User: The target is a lipocalin-like domain-containing protein from Planctomycetia, possibly just one domain of it, and the binder is an antibody Fv.

Target: MAIYVGIWKINEDDQYATYEFGPNEDRVGVVRVAKEDGSTEVITEVPDDEKRAYSPCARRKLLLHWRKQEFPDKTCFAS

Starting design: VH: QVQLQQSGAELVKPGASVKLSCKASGYTFTDRKIYWVKQRPGQGLEWIGEIDPEDGETNFNEKFKSKATLTVDKSSSTAYMQLSSLTSEDSAVYYCTRGPFLVYWGQGTLVTVSA VL: DIQMTQSPASLSVSVGETVTITCRASENIGKHLAWYQQKQGKSPQLLVYAASFLFDGVPSRFSGSGSGTQYSLKINSLQSEDFGSYYCQHKYGSTTTFGGGTKLEIK

In silico complex, binder last:
Amino acid sequence: MAIYVGIWKINEDDQYATYEFGPNEDRVGVVRVAKEDGSTEVITEVPDDEKRAYSPCARRKLLLHWRKQEFPDKTCFAS
Amino acid sequence: QVQLQQSGAELVKPGASVKLSCKASGYTFTDRKIYWVKQRPGQGLEWIGEIDPEDGETNFNEKFKSKATLTVDKSSSTAYMQLSSLTSEDSAVYYCTRGPFLVYWGQGTLVTVSA
Amino acid sequence: DIQMTQSPASLSVSVGETVTITCRASENIGKHLAWYQQKQGKSPQLLVYAASFLFDGVPSRFSGSGSGTQYSLKINSLQSEDFGSYYCQHKYGSTTTFGGGTKLEIK
Repeated sequence: MAIYVGIWKINEDDQYATYEFGPNEDRVGVVRVAKEDGSTEVITEVPDDEKRAYSPCARRKLLLHWRKQEFPDKTCFAS
Repeated sequence: QVQLQQSGAELVKPGASVKLSCKASGYTFTDRKIYWVKQRPGQGLEWIGEIDPEDGETNFNEKFKSKATLTVDKSSSTAYMQLSSLTSEDSAVYYCTRGPFLVYWGQGTLVTVSA
Repeated sequence: DIQMTQSPASLSVSVGETVTITCRASENIGKHLAWYQQKQGKSPQLLVYAASFLFDGVPSRFSGSGSGTQYSLKINSLQSEDFGSYYCQHKYGSTTTFGGGTKLEIK
């Protein structure tokens, strides 16, 4: 089954890049990636996502970007 | 840097229409929705509606469905709002802002409806 | 539709005081709540997102809190530049709802 997760940057400072993520811009959770070590933290899950299908995808994509030392304004996960 | 530049103030007569513009720069225009917000003098913020510049899909606050029409021009990275059948209740500052969180706002356009 | 009830509608305070503004949602909104500041004659500015996270550049005297249906914005040691209007906002699906606003005035 294909899944799409849009990932949009809200905020960035010296320590973190913080993103909204979800199947579309109207249904988003919040996740951040630490610049020091690439660790991710889900701050809020996507609304009505009891299976938590979206946050693992966003975390993986942001880790991949961190490994390249990049924090794009918009990215996505698609499988 | 992201900017939303709105058109200048409008003085219009009751019953007329006005078309406001919001030019986006500093990002890929089709990546984010544009929201429109009304604020009457001394009053709070009211959401009018939103448009997805990728496909032109709109959603409206029910109160504004018959008042406002939202469009975009991808080639100029500009969103438009037309307000029709103007009355004194439409005199307000109108903002455009970029979603989903409203970090970037235009400077606002004052519309004055006066006989 | 989710209704947002913001209180107080206005507040008269002195520099140095601590202020708390509240916003109540008609149903659980899961911390999908933002706070905005609007100074006289200016566009709104994002202060807090996800109920409690300060946007970059916002002074640490601002803090947001809450969960479920009850949310608060607190301003410790109020400064002269903090006077203005404050709005909570919830976005869920294709509907956006602002609270009625709180006007913060010098006593």

How does the design sit?

Expert: All structures and outcomes here are computed, so the effect of each replacement is inferred rather than measured. Numbering runs sequentially along each chain, and binder residues are marked heavy or light.

Heavy D31 and R32 lie by target W8, forming salt bridges with target K74 and D73 respectively. Heavy K33 reaches an acidic target loop at E25 and D26, while heavy P100 and F101 flank target E20. Light Y49, a framework residue, covers target I10, N11 and T18. Light F53 meets target I43, and light Y92 meets target P47 and D48.

User: What verdict would you give light D56E as a first step?

Expert: Neutral; predicted binding is flat. The longer side chain in CDR-L2 no longer sits close to the like charge of target D13, and the backbone hydrogen bond to target N11 stays. Easing that repulsion brings no evident gain, so the starting design remains the current lead.

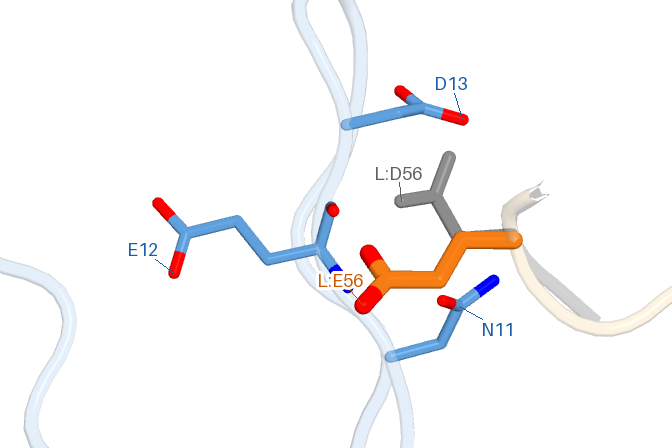
Light D56E near target N11, E12 and D13, with the old side chain grey, the new one orange and target residues blue. These views use one predicted model apiece and draw its polar contacts as dashes; the description keeps to bonds found in a majority of the models.

User: Is light Y49R predicted to bind less well than the current lead?

Expert: Yes, far weaker binding is predicted. The tyrosine rests against target I10, N11 and T18 and hydrogen-bonds to N11. With arginine the complex cannot be placed reliably, perhaps because a flexible, charged chain is a poor substitute for a flat ring.

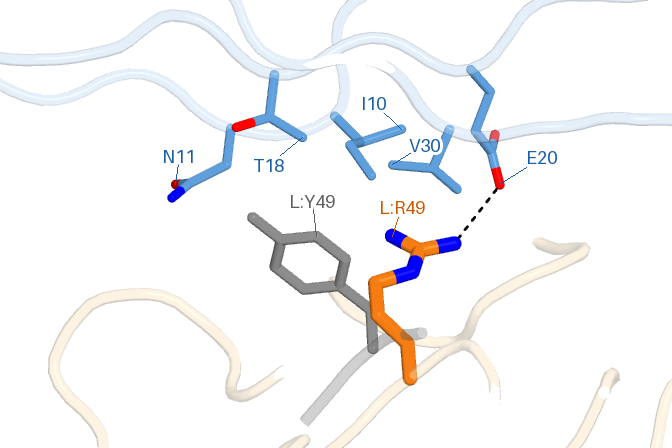
Light Y49R with target I10, N11, T18, E20 and V30.

User: Would light S94N disrupt binding?

Expert: No, predicted binding looks undisturbed. Both side chains in CDR-L3 only graze target D26. Elsewhere, heavy F101 gains contact with target V30, while heavy R32 loses its hydrogen bond to the backbone of target D73. Serine stays.

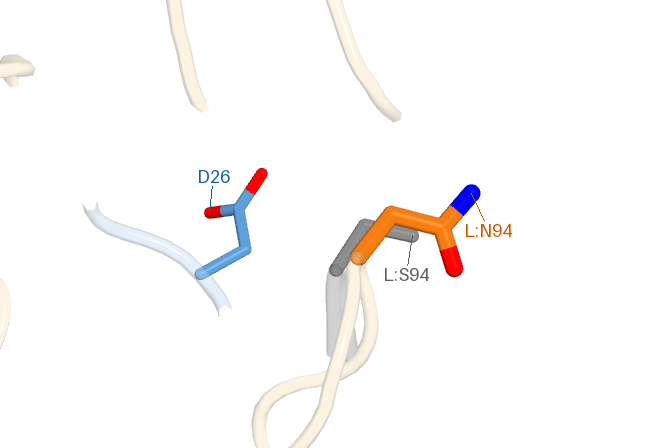
Light S94N beside target D26.

User: How would you rate heavy F101Y?

Expert: Favourable; predicted binding goes up, making this the current lead. The CDR-H3 ring still lies against target I10 and E20, and a backbone hydrogen bond to E20 appears. The hydroxyl may help seat the ring in these partly polar surroundings.

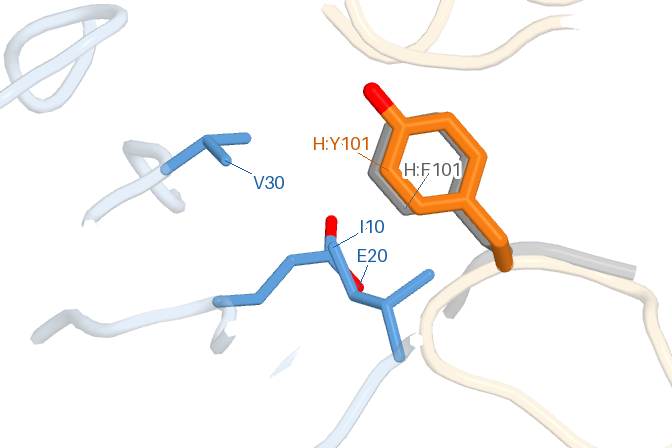
Heavy F101Y with target I10, E20 and V30.

User: Is weaker binding expected from light Y49W?

Expert: Yes, much weaker binding is expected, and no dependable pose emerges. Tryptophan is aromatic, but it is bulkier and lacks the hydroxyl, so it probably cannot reproduce tyrosine's fit against target I10, N11 and T18.

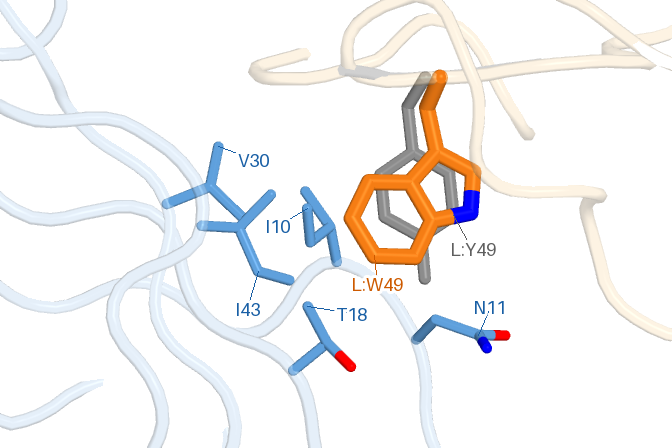
Light Y49W with target I10, N11, T18, V30 and I43.

User: Would heavy D31L + heavy V103S + light Y92S disrupt binding?

Expert: Yes, predicted binding is badly disrupted, leaving the pose uncertain. In the current lead, heavy D31 touches target K74 and makes a backbone hydrogen bond to target W8, and heavy V103 brushes target I10. Light Y92 lies against target P47 and hydrogen-bonds to target D48. Losing the charge or the ring could matter, but the effects cannot be separated.

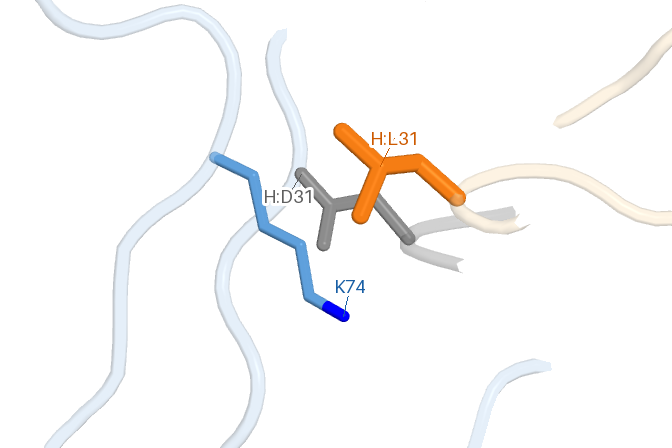
Heavy D31L beside target K74.

User: What is your verdict on light F53Y?

Expert: Favourable; predicted binding rises, and this becomes the current lead. Either ring in CDR-L2 rests on target I43. The hydroxyl may suit the nearby charges of target R32 and E41, though no new contact explains the gain.

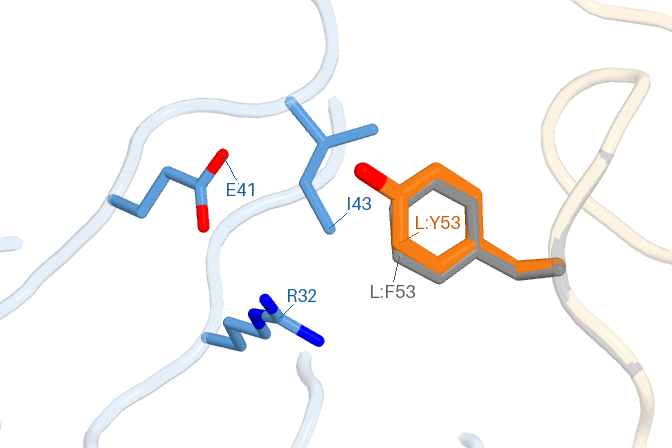
Light F53Y with target R32, E41 and I43.

User: Would light S94T be expected to bind less well?

Expert: No, comparable binding is expected. Serine skims target D26 and threonine makes no lasting contact, suggesting that this position contributes little. The current lead is unchanged.

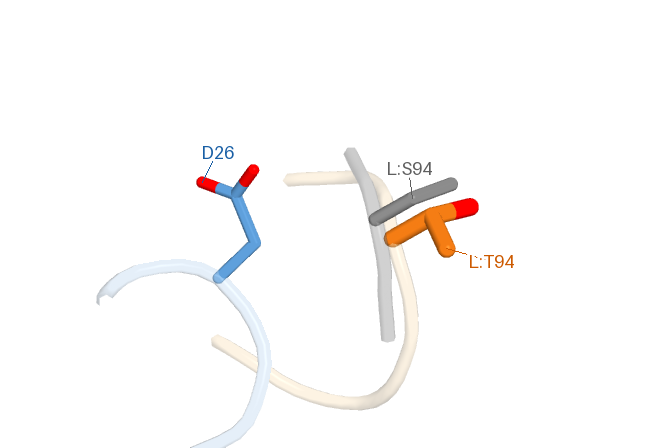
Light S94T near target D26.

User: Would light Y53W upset binding?

Expert: Yes, predicted binding suffers greatly, and the model finds no convincing arrangement. Phenylalanine and tyrosine both fit against target I43, so the larger double ring may be too bulky there.

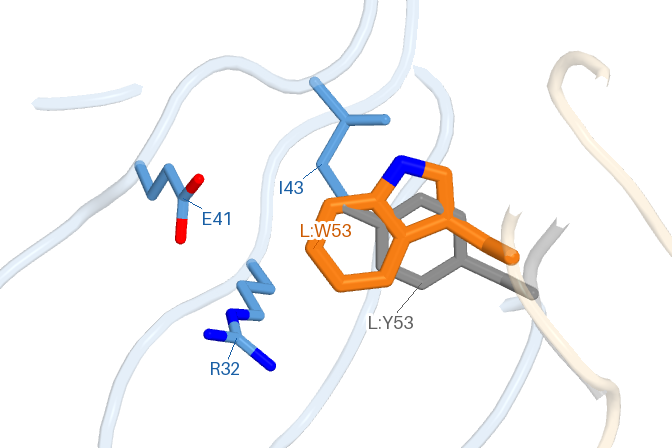
Light Y53W with target R32, E41 and I43.

User: How would you judge light K91L?

Expert: Neutral; predicted binding is flat, and lysine stays. This CDR-L3 lysine forms a salt bridge with target D26 in the starting design, but only grazes target E25 in the current lead. Leucine makes no consistent contact, and neighbouring contacts shuffle without net benefit, so the charge seems dispensable.

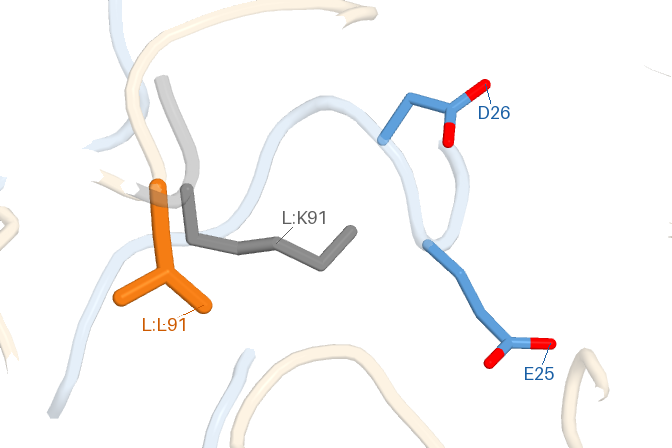
Light K91L near target E25 and D26.

User: Is heavy E50T + light Y49D + light F55L predicted to bind less well?

Expert: Yes, far weaker binding is predicted, with no trustworthy pose. These replacements remove an acid near target D26, the tyrosine over target I10, N11 and T18, and a ring touching N11. Earlier steps make light Y49D the likeliest cause, but it is not isolated here.

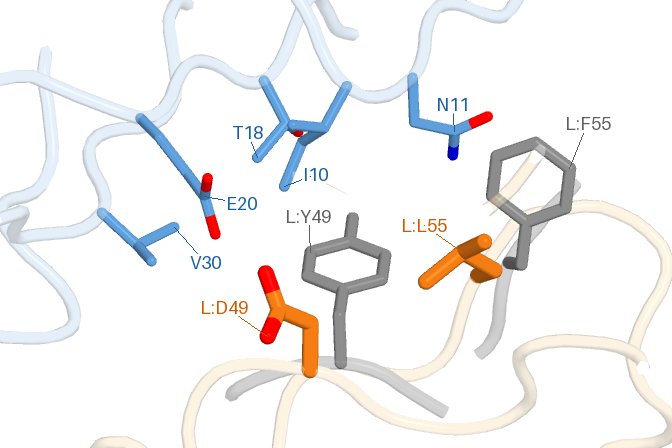
Light Y49D + F55L with target I10, N11, T18, E20 and V30.

User: Would light Y49I disrupt binding?

Expert: Yes, predicted binding is severely disrupted. Isoleucine touches target V30 but gives up the contacts with target I10, N11 and T18, including the hydrogen bond. The heavy chain shifts too, with heavy R32 trading target D73 for target E20. A greasy side chain alone seems insufficient here.

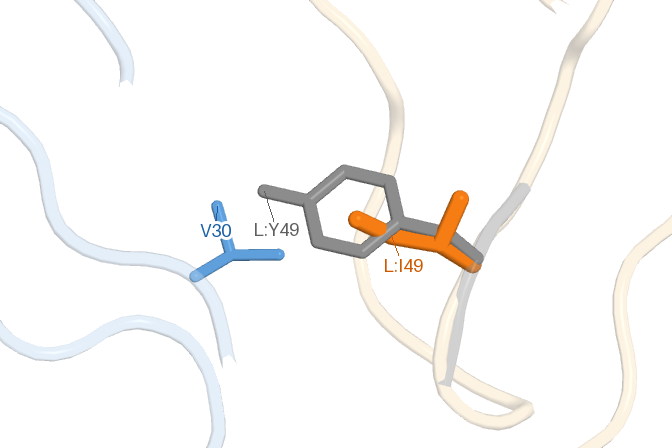
Light Y49I beside target V30, with the old binder laid onto the new pose.

User: What verdict would you give heavy K33Y?

Expert: Strongly favourable; predicted binding goes up sharply, giving a new current lead. In CDR-H1, tyrosine gives up the salt bridge with target D26 but still lies against target E25 and keeps the backbone hydrogen bond to it. Heavy Y35 now hydrogen-bonds to E25 as well. The ring may position that glutamate for the extra bond.

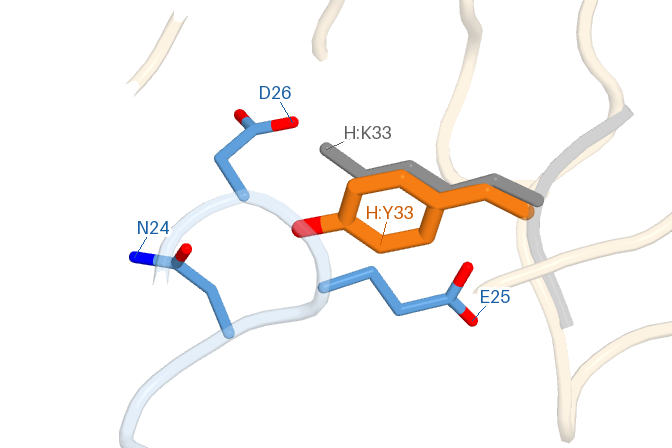
Heavy K33Y with target N24, E25 and D26.

User: Would light G30D + F55L + S94T be expected to bind less well?

Expert: No; better binding is expected, and all three are carried forward. Old and new residues contact the target alike: light 30 brushes target T44, light 55 lies against target N11, and light 94 skims target D26. The contacts do not explain the gain. Light S94T alone is neutral in an earlier design, and no single replacement can take the credit.

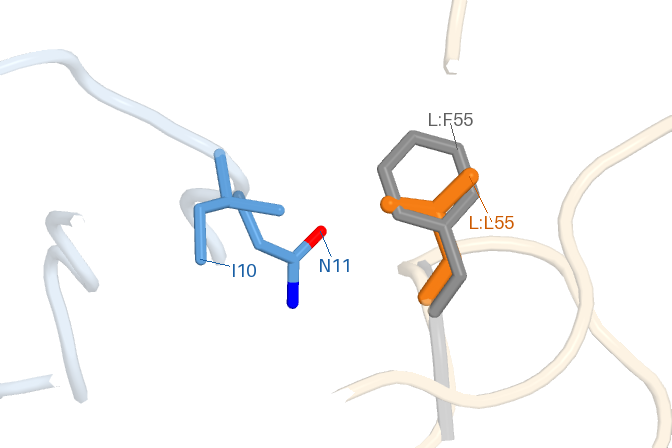
Light F55L with target I10 and N11.

User: Would light Y49K interfere with binding?

Expert: Yes, predicted binding falls steeply, and the pose becomes unreliable. The tyrosine now spans target V30 as well as I10, N11 and T18. Like arginine, lysine presumably cannot supply that broad surface together with the hydrogen bond to N11.

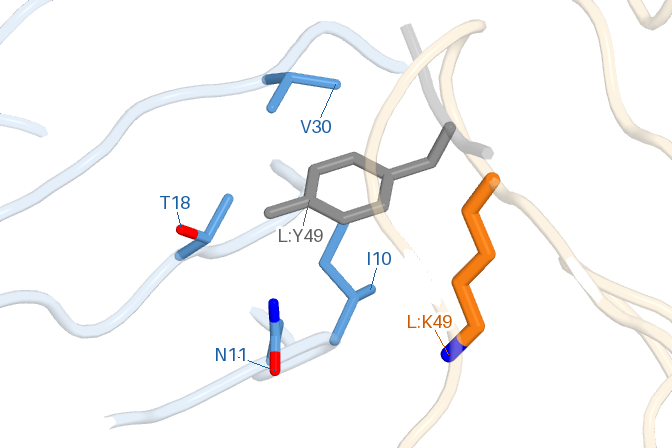
Light Y49K with target I10, N11, T18 and V30.

User: How would you rate heavy Y33K?

Expert: Unfavourable; predicted binding goes down, so tyrosine stays. The reversal restores the salt bridge with target D26 and keeps this position's own contacts with target E25, but heavy Y35 loses its hydrogen bond to E25. Pairing charges apparently does not compensate.

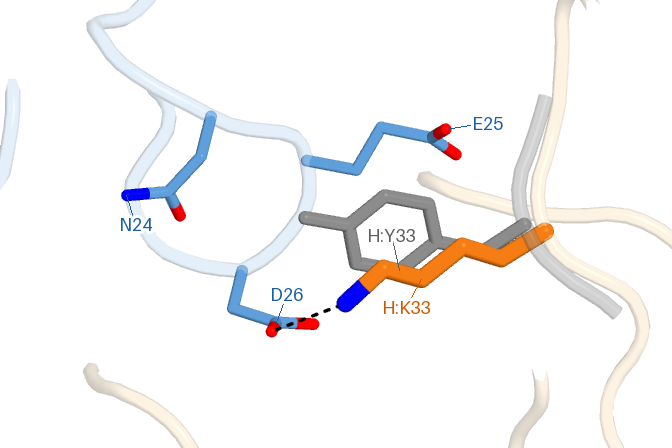
Heavy Y33K with target N24, E25 and D26.

User: Is heavy Y33H expected to bind less well?

Expert: Yes, weaker binding is expected. Histidine also rests against target E25 and keeps the backbone hydrogen bond, yet the bond from heavy Y35 again disappears. Of the three residues tried here, only tyrosine supports it, suggesting that a smaller ring is not enough.

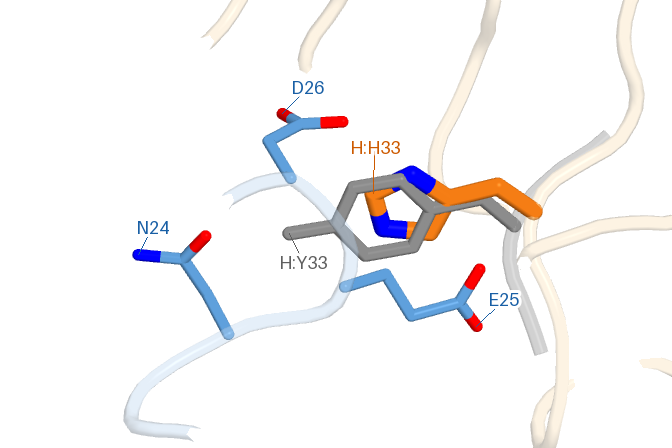
Heavy Y33H with target N24, E25 and D26.

User: Which design comes out best, and what does this target want from a binder?

Expert: The best carries heavy K33Y + F101Y and light G30D + F53Y + F55L + S94T. It is predicted to bind far better than the starting design, with a confidently modelled interface.

Final design: VH: QVQLQQSGAELVKPGASVKLSCKASGYTFTDRYIYWVKQRPGQGLEWIGEIDPEDGETNFNEKFKSKATLTVDKSSSTAYMQLSSLTSEDSAVYYCTRGPYLVYWGQGTLVTVSA VL: DIQMTQSPASLSVSVGETVTITCRASENIDKHLAWYQQKQGKSPQLLVYAASYLLDGVPSRFSGSGSGTQYSLKINSLQSEDFGSYYCQHKYGTTTTFGGGTKLEIK

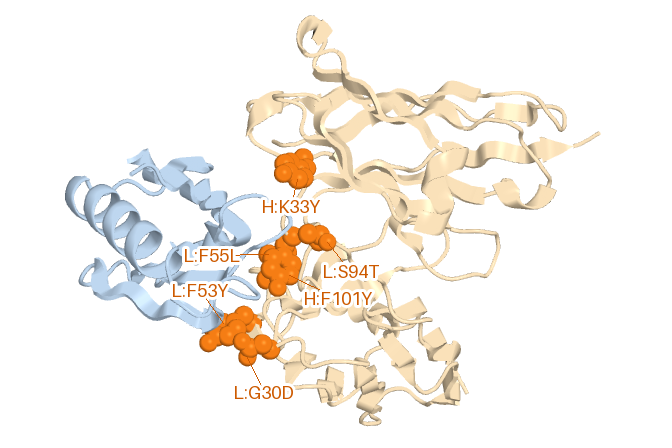
The whole final complex, with the target pale blue, the binder pale orange and side chains that differ from the start as orange spheres.

Although the site is rich in acids, the predictions favour well-placed tyrosines over positive charge. Light Y49 covers target I10, N11, T18 and V30, and every substitute tried fares far worse. Heavy Y33 lies against target E25, with heavy Y35 adding a hydrogen bond. Tyrosine is also preferred to phenylalanine at heavy 101, against target I10 and E20, and at light 53, against target I43.

The predictions also support keeping heavy D31 by target K74 and light Y92 by target P47 and D48, though these are only changed as part of a group. Heavy R32 pairs with target D73 but is untested. Light 56, 91 and 94 tolerate the replacements tried, and the favoured design has leucine at light 55 and aspartate at light 30. Predicted binding argues against replacing light Y49, enlarging light 53 to tryptophan, or putting lysine or histidine at heavy 33.